# Side-chain changes in an antibody Fv against a bacterial CSD domain-containing protein

The target is a bacterial CSD domain-containing protein.

Target sequence: MARGRVKRFDEKKGYGFIEWEGGGPDVFVHYSDIVGEGYRSLSPGDEVEFDLAEGEKGPKALNVRKINSEE

Starting Fv, numbered sequentially along each chain: VH: QVQLVQSGAEVKKPGSSVKVSCKASGGDYDLPDASWVRQAPGQGLEYLGYINPGAGFLNYNEKFKGRVTITADKSTSTAYMELSSLRSEDTAVYYCARYGFPETSYDELELVWGQGTMVTVSS VL: DVVMTQSPLSLPVTLGQPASISCRSSQSLLDSDGDFELNWFQQRPGQSPRRLIYKASNRASGVPDRFSGSGSGTDFTLKISRVEAEDVGVYYCMQESKGIETFGQGTKLEIK

Co-folded model of the target and the binder:
Amino acid sequence: MARGRVKRFDEKKGYGFIEWEGGGPDVFVHYSDIVGEGYRSLSPGDEVEFDLAEGEKGPKALNVRKINSEE
Amino acid sequence: QVQLVQSGAEVKKPGSSVKVSCKASGGDYDLPDASWVRQAPGQGLEYLGYINPGAGFLNYNEKFKGRVTITADKSTSTAYMELSSLRSEDTAVYYCARYGFPETSYDELELVWGQGTMVTVSS
Amino acid sequence: DVVMTQSPLSLPVTLGQPASISCRSSQSLLDSDGDFELNWFQQRPGQSPRRLIYKASNRASGVPDRFSGSGSGTDFTLKISRVEAEDVGVYYCMQESKGIETFGQGTKLEIK
């Protein structure tokens, strides 16, 4: 389980990048890999947790969830 | 690798409607987003609209004043564009285009084009 | 709507020589993210368009490095360092920074 902060997200095209707390290259995120209901998008500055995966095209985030201060 | 296959050429009478399909195959995801662009004979490119059903986004070129309807069917990975109240000036090749990932990185979604669909409106 | 104006509209070039195409927008293409969403497309005779350049200066995957884009604000340029026979076709700029997407008129590149 990795943590990071959303750097940018294109709501129209449904993809973006996360700055990973562990450092290294920005991590790609696609809307289909965001956990949730209804619209699945992110905003710059959102804190997230995710499964970091390494693919042919570089690192990507799976099972992306916004970190909520509530319990 | 994403490939887009559009429906075949159509000949229509003025006042009728045409519905062009764009089926996606290959690629990293199965929900079709699509841009629709047309090109009249000997003319440049003209934007019609865009749909991304996964992101809940849909827009249209206001020039067409509600004559264009863009939809998608997830179960068949197919996007559709319907143009109603056809006029002779709607004679054009209609293209769909879709974002897909390059083979080398996630840094930019590529824009892949279908083969085009000729629609001829004649009286 | 943002009007995109290309120059020249017809561009005959000797094989192996450089080519340059200008695109001017009716308003600044600087978006809220600080980017210029200015694209260049190539349409070879009888084919669908193909994206060459995105965000004004980034070469799309699989595009030869003889193609380059530059510019900012309202003025943008596509350059081909050495024209090859396969470069024949019509080139379009297109903006997606402001409002709906709009295209330039096209520039027809021919080998003379």

All structures and binding outcomes described here are computed predictions, not measurements.

Step 1. Heavy Y99E and Y106E replace two tyrosines in CDR-H3. Heavy Y99 hydrogen-bonds to and rests against target K13, while heavy Y106 lies against target F28, K57 and K60. Think of the pair as a predicted downgrade to binding, which leaves the starting design as the parent sequence. Heavy E99 forms a salt bridge with target K13, but heavy E106 finds no lasting partner and the pose shifts. The new charge pair may not repay the loss of two rings, though neither change can be blamed alone.

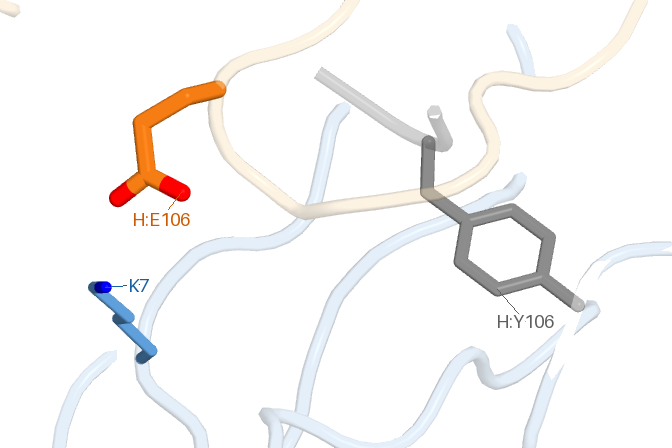
Heavy Y106E with target K7, the old binder laid onto the new pose; old side chains are gray, new ones orange and target residues blue. Each close-up shows one of several predicted models, with close polar atoms joined by dashes; a bond that most other predictions lack is treated as absent in the text.

Step 2. Heavy F101L and S105R alter a ring that contacts target F28 and H30 and a serine that grazes target K57. So, this variant versus the parent sequence: they are predicted to bind about the same, and neither change is kept. Heavy L101 holds only target H30, and heavy R105 lies along target K57, which loses its salt bridge to heavy D28. Gains and losses may roughly cancel.

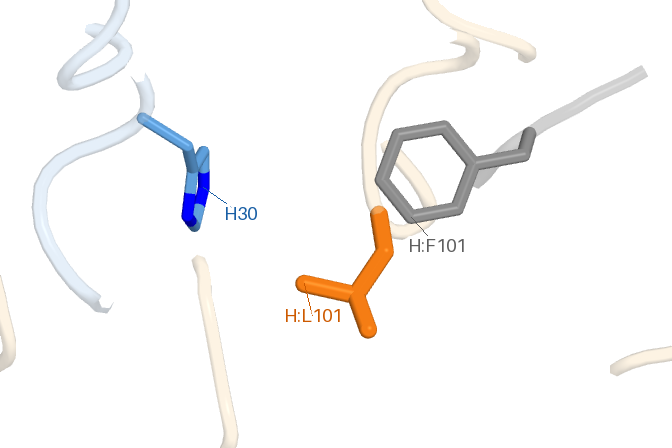
Heavy F101L with target H30, the old binder laid onto the new pose.

Step 3. Heavy Y106K puts lysine in place of the ring against target F28, K57 and K60. The modelled complex holds together about as tightly as that of the parent sequence, which stays. The lysine has no stable contact, but the pose shifts, bringing heavy P102 against target F17 and F28 and heavy A55 against target Y39. This new packing may compensate for the missing tyrosine.

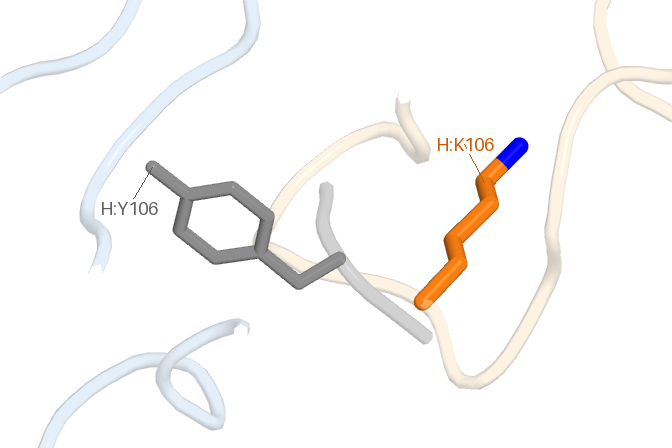
Heavy Y106K, the old binder laid onto the new pose, with no target residue close enough to draw.

Step 4. Heavy N59Q changes a CDR-H2 residue with no lasting target contact, and heavy S105D changes the serine that brushes target K57. The model suggests that the pair leaves affinity about where it was, and both are set aside. Heavy Q59 remains unengaged, and heavy D105 only grazes target K57. An acid placed near a lysine does not necessarily form a salt bridge.

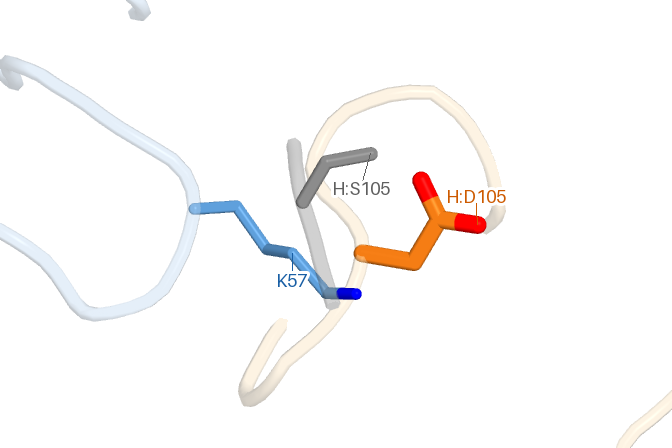
Heavy S105D with target K57.

Step 5. Heavy P32F replaces a CDR-H1 proline that has no steady partner on the target, and heavy S105T adds a methyl group near target K57. The double change boosts predicted affinity and enters the parent sequence. Direct contacts do not explain this, since heavy F32 is unengaged and heavy T105 still only brushes the lysine. Nearby, heavy D30 gains a backbone hydrogen bond with target H30, which loses its packing with heavy Y29 and F101. Removing proline may let the loop settle differently, but the two changes are not tested separately.

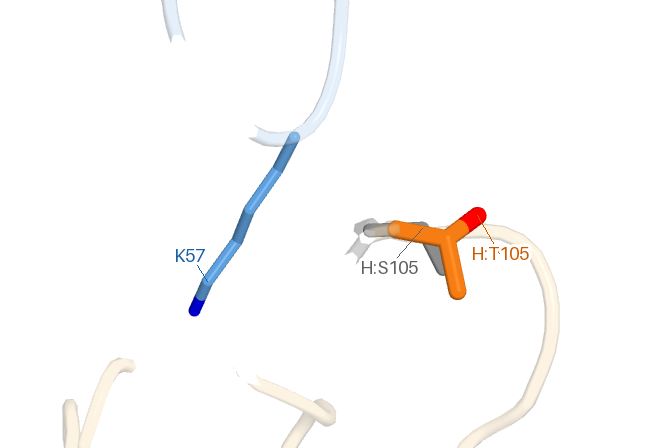
Heavy S105T with target K57.

Step 6. Heavy F101L, now made alone, replaces a ring that currently rests on target Y15 and F28. Think of it as a downgrade to computed binding; the phenylalanine stays. Leucine retains only target F28, and heavy D30 loses its bond with target H30, although heavy Y29 gains contacts. A flat ring may suit this aromatic patch better in the current pose. The neutral result in step 2 involves a different parent sequence and an accompanying arginine, either of which could mask a cost.

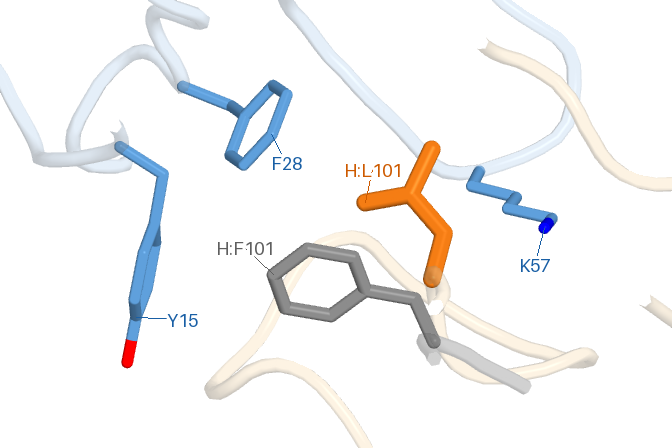
Heavy F101L with target Y15, F28 and K57.

Step 7. Heavy L31D puts a carboxylate where leucine lies against target Y15. The resulting complex is predicted to be less tight than that of the parent sequence, and the change is dropped. Aspartate only skims target Y31, and the bond between heavy D30 and target H30 again disappears. The likely cost is the exchange of a hydrophobic contact for a charge that has no partner in this pose.

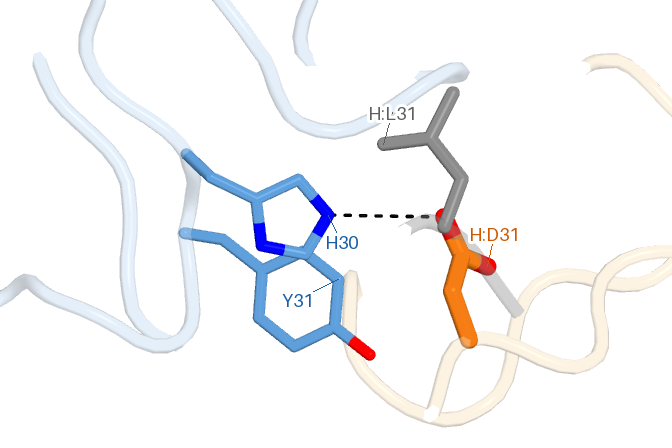
Heavy L31D with target H30 and Y31, the old binder laid onto the new pose.

Step 8. Heavy A55T comes with light D33Y. The alanine lightly touches target E11, K12, G14 and Y31, while the aspartate lies against target R8 and forms a salt bridge with it. The model suggests that the pair leaves affinity higher than before, and both join the parent sequence. Heavy T55 hydrogen-bonds to the backbone of target K12 and fits against target K12 and Y31. Light Y33 gives up the salt bridge but rests on target R8 and P44 and hydrogen-bonds to the backbone of target F9. Each larger side chain supplies packing surface and a hydroxyl, so either or both could account for the gain.

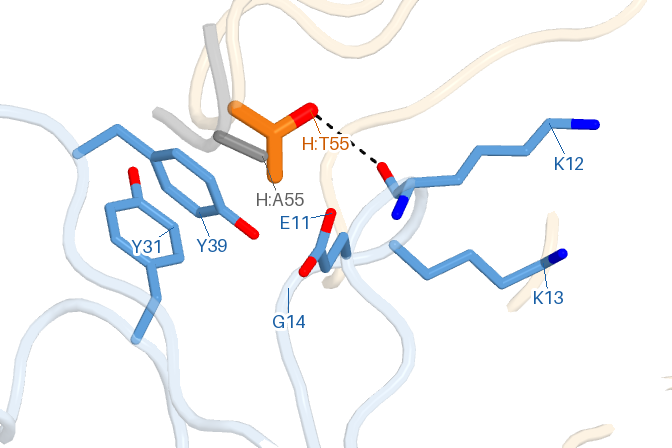
Heavy A55T with target E11, K12, K13, G14, Y31 and Y39.

Step 9. Light G99D adds an acid at a CDR-L3 position with no persistent target contact. The change is expected to spare affinity, and it is not retained. The aspartate also finds no partner, which probably explains why it matters so little.

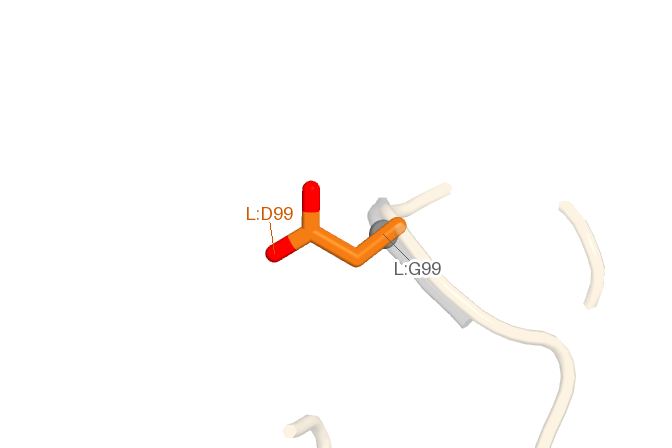
Light G99D, with no target residue close enough to draw.

Step 10. Heavy Y29T and L31N both alter CDR-H1. The tyrosine leans on target H30 and hydrogen-bonds to target D33, while the leucine contacts target K13 and Y15. Think of the pair as a downgrade to modelled binding, so the parent sequence stands. Heavy T29 falls out of contact, while heavy N31 touches and hydrogen-bonds to target H30. That one polar contact seems a poor exchange for two bulky side chains, although the share of each change is unknown.

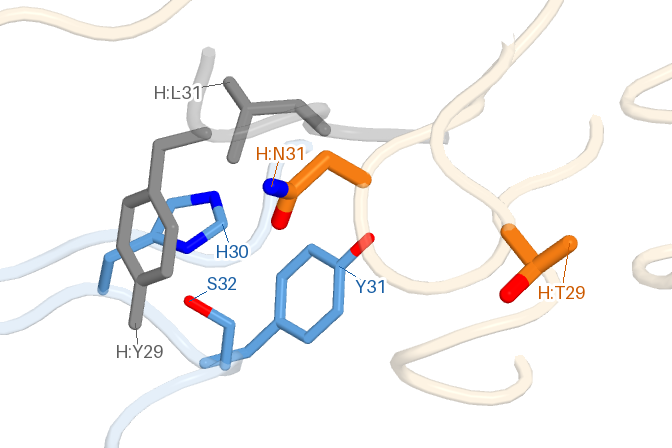
Heavy Y29T and L31N with target H30, Y31 and S32, the old binder laid onto the new pose.

Step 11. Heavy L31D returns, this time replacing a leucine that touches target K13 and Y15. So, the variant versus the parent sequence: predicted binding is about equal, and leucine stays. The aspartate now lies against target Y31 and forms a salt bridge with target R40, whose backbone also bonds to that of heavy G54. Unlike in step 7, the charge has a partner, which plausibly offsets the lost packing.

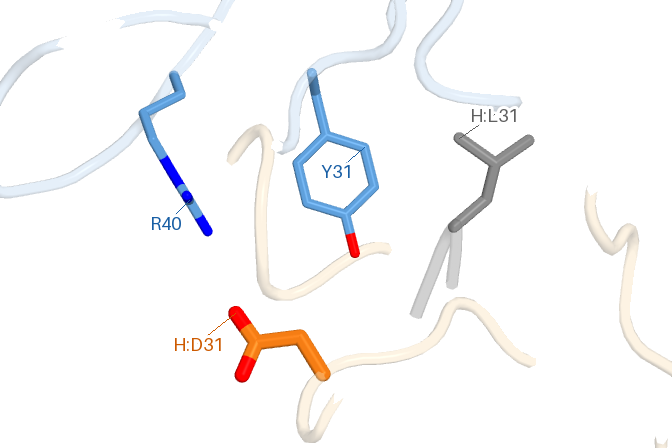
Heavy L31D with target Y31 and R40, the old binder laid onto the new pose.

Step 12. Heavy P102S changes a residue with a backbone hydrogen bond to target K57, and light E101D shortens an acid paired with target K12. The computed complex is about as tight as that of the parent sequence, and neither change is carried forward. Both interactions survive, presumably because the backbone bond does not need proline and the flexible lysine can reach either acid.

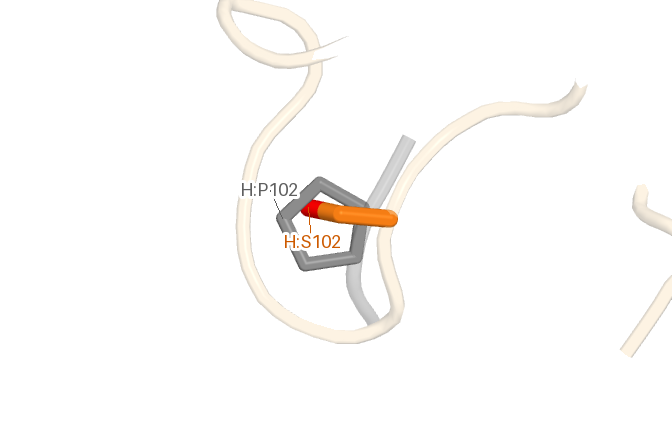
Heavy P102S, with no target residue close enough to draw.

Step 13. Heavy F57Y adds a hydroxyl to a ring lying against target K12. The model suggests that affinity remains about where it was, and the parent sequence keeps phenylalanine. Tyrosine makes the same contact without a new hydrogen bond, so the ring appears to be the useful part.

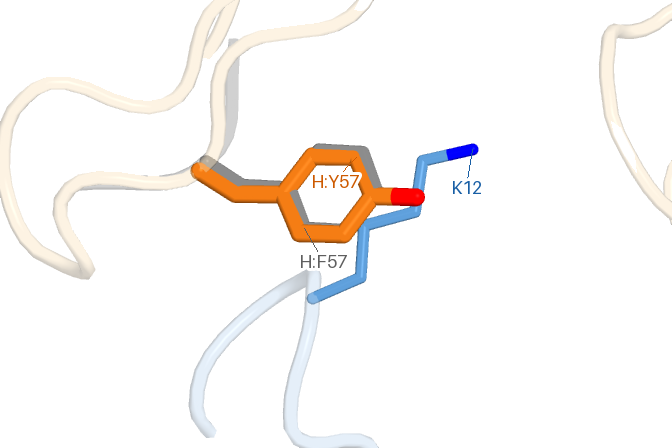
Heavy F57Y with target K12.

Step 14. Heavy P53S replaces a CDR-H2 proline that makes no stable contact with the target. The change raises predicted affinity and is adopted. Serine itself only grazes target Y39, but heavy F32 gains a backbone hydrogen bond with target Y31, heavy G54 pairs backbone to backbone with target R40, and heavy T55 reaches target F9. Meanwhile, heavy T55 loses its bond to target K12, and heavy F101 leaves target Y15 and F28. The benefit is probably indirect, with a less constrained backbone letting the loops seat differently. The heavy G54 bond is unlikely to suffice, since it also appears in steps 11 and 12.

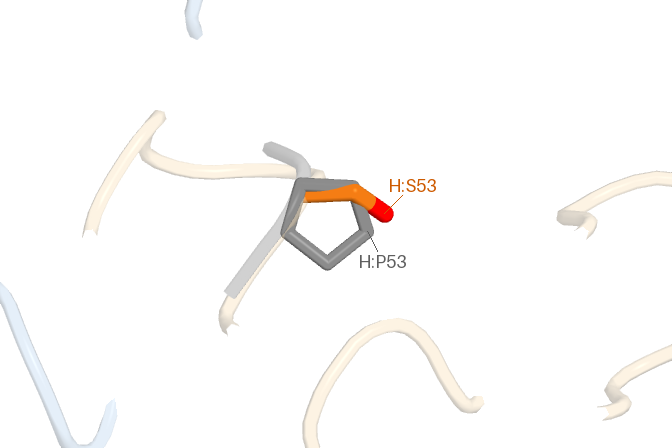
Heavy P53S, the old binder laid onto the new pose, with no target residue close enough to draw.

Step 15. Heavy D107Y puts a ring at a CDR-H3 position that makes a backbone hydrogen bond to target Y15. The change leaves expected affinity essentially intact and is not kept. The bond persists, consistent with a main-chain contact that depends little on the side chain.

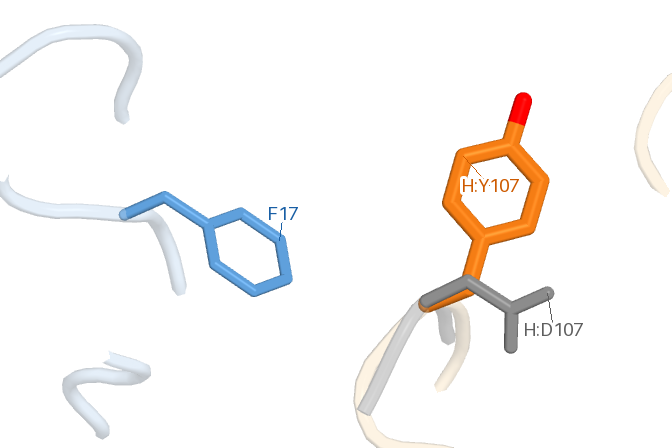
Heavy D107Y with target F17.

The best design is the parent sequence from step 14, carrying heavy P32F, P53S, A55T and S105T with light D33Y. It is predicted to bind far better than the starting Fv, and its interface is modelled with confidence.

Final sequence: VH: QVQLVQSGAEVKKPGSSVKVSCKASGGDYDLFDASWVRQAPGQGLEYLGYINSGTGFLNYNEKFKGRVTITADKSTSTAYMELSSLRSEDTAVYYCARYGFPETTYDELELVWGQGTMVTVSS VL: DVVMTQSPLSLPVTLGQPASISCRSSQSLLDSYGDFELNWFQQRPGQSPRRLIYKASNRASGVPDRFSGSGSGTDFTLKISRVEAEDVGVYYCMQESKGIETFGQGTKLEIK

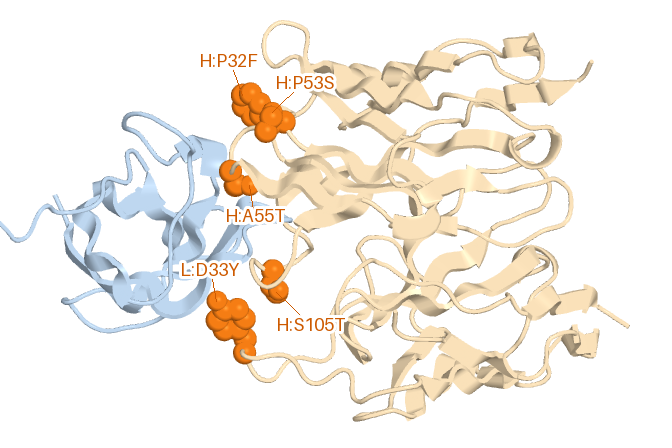
The final complex, with the target pale blue, the binder pale orange and the side chains that differ from the start as orange spheres.

The predictions favor a binder that surrounds target K12 and K13 with rings and acids. Heavy Y50, F57 and Y99 provide packing, while heavy E108 and light E37, E96 and E101 provide salt bridges. Tyrosine serves about equally at heavy 57, as does aspartate at light 101. The target's aromatic patch of Y15, F17, F28 and H30 is covered by the largely nonpolar heavy Y29, P102, Y106 and L109, although a shifted pose tolerates lysine at heavy 106.

The predictions also favor threonine at heavy 55 together with tyrosine at light 33, each combining packing with a bond to the target backbone. They prefer serine to proline at heavy 53, and phenylalanine at heavy 32 paired with threonine at heavy 105, so positions with little initial contact deserve attention. They disfavor acids at heavy 99 and 106 together, small polar residues at heavy 29 and 31 together, and an unpaired acid at heavy 31. Leucine at heavy 101 is neutral at best, and like aspartate at heavy 31, its predicted effect depends on the surrounding sequence.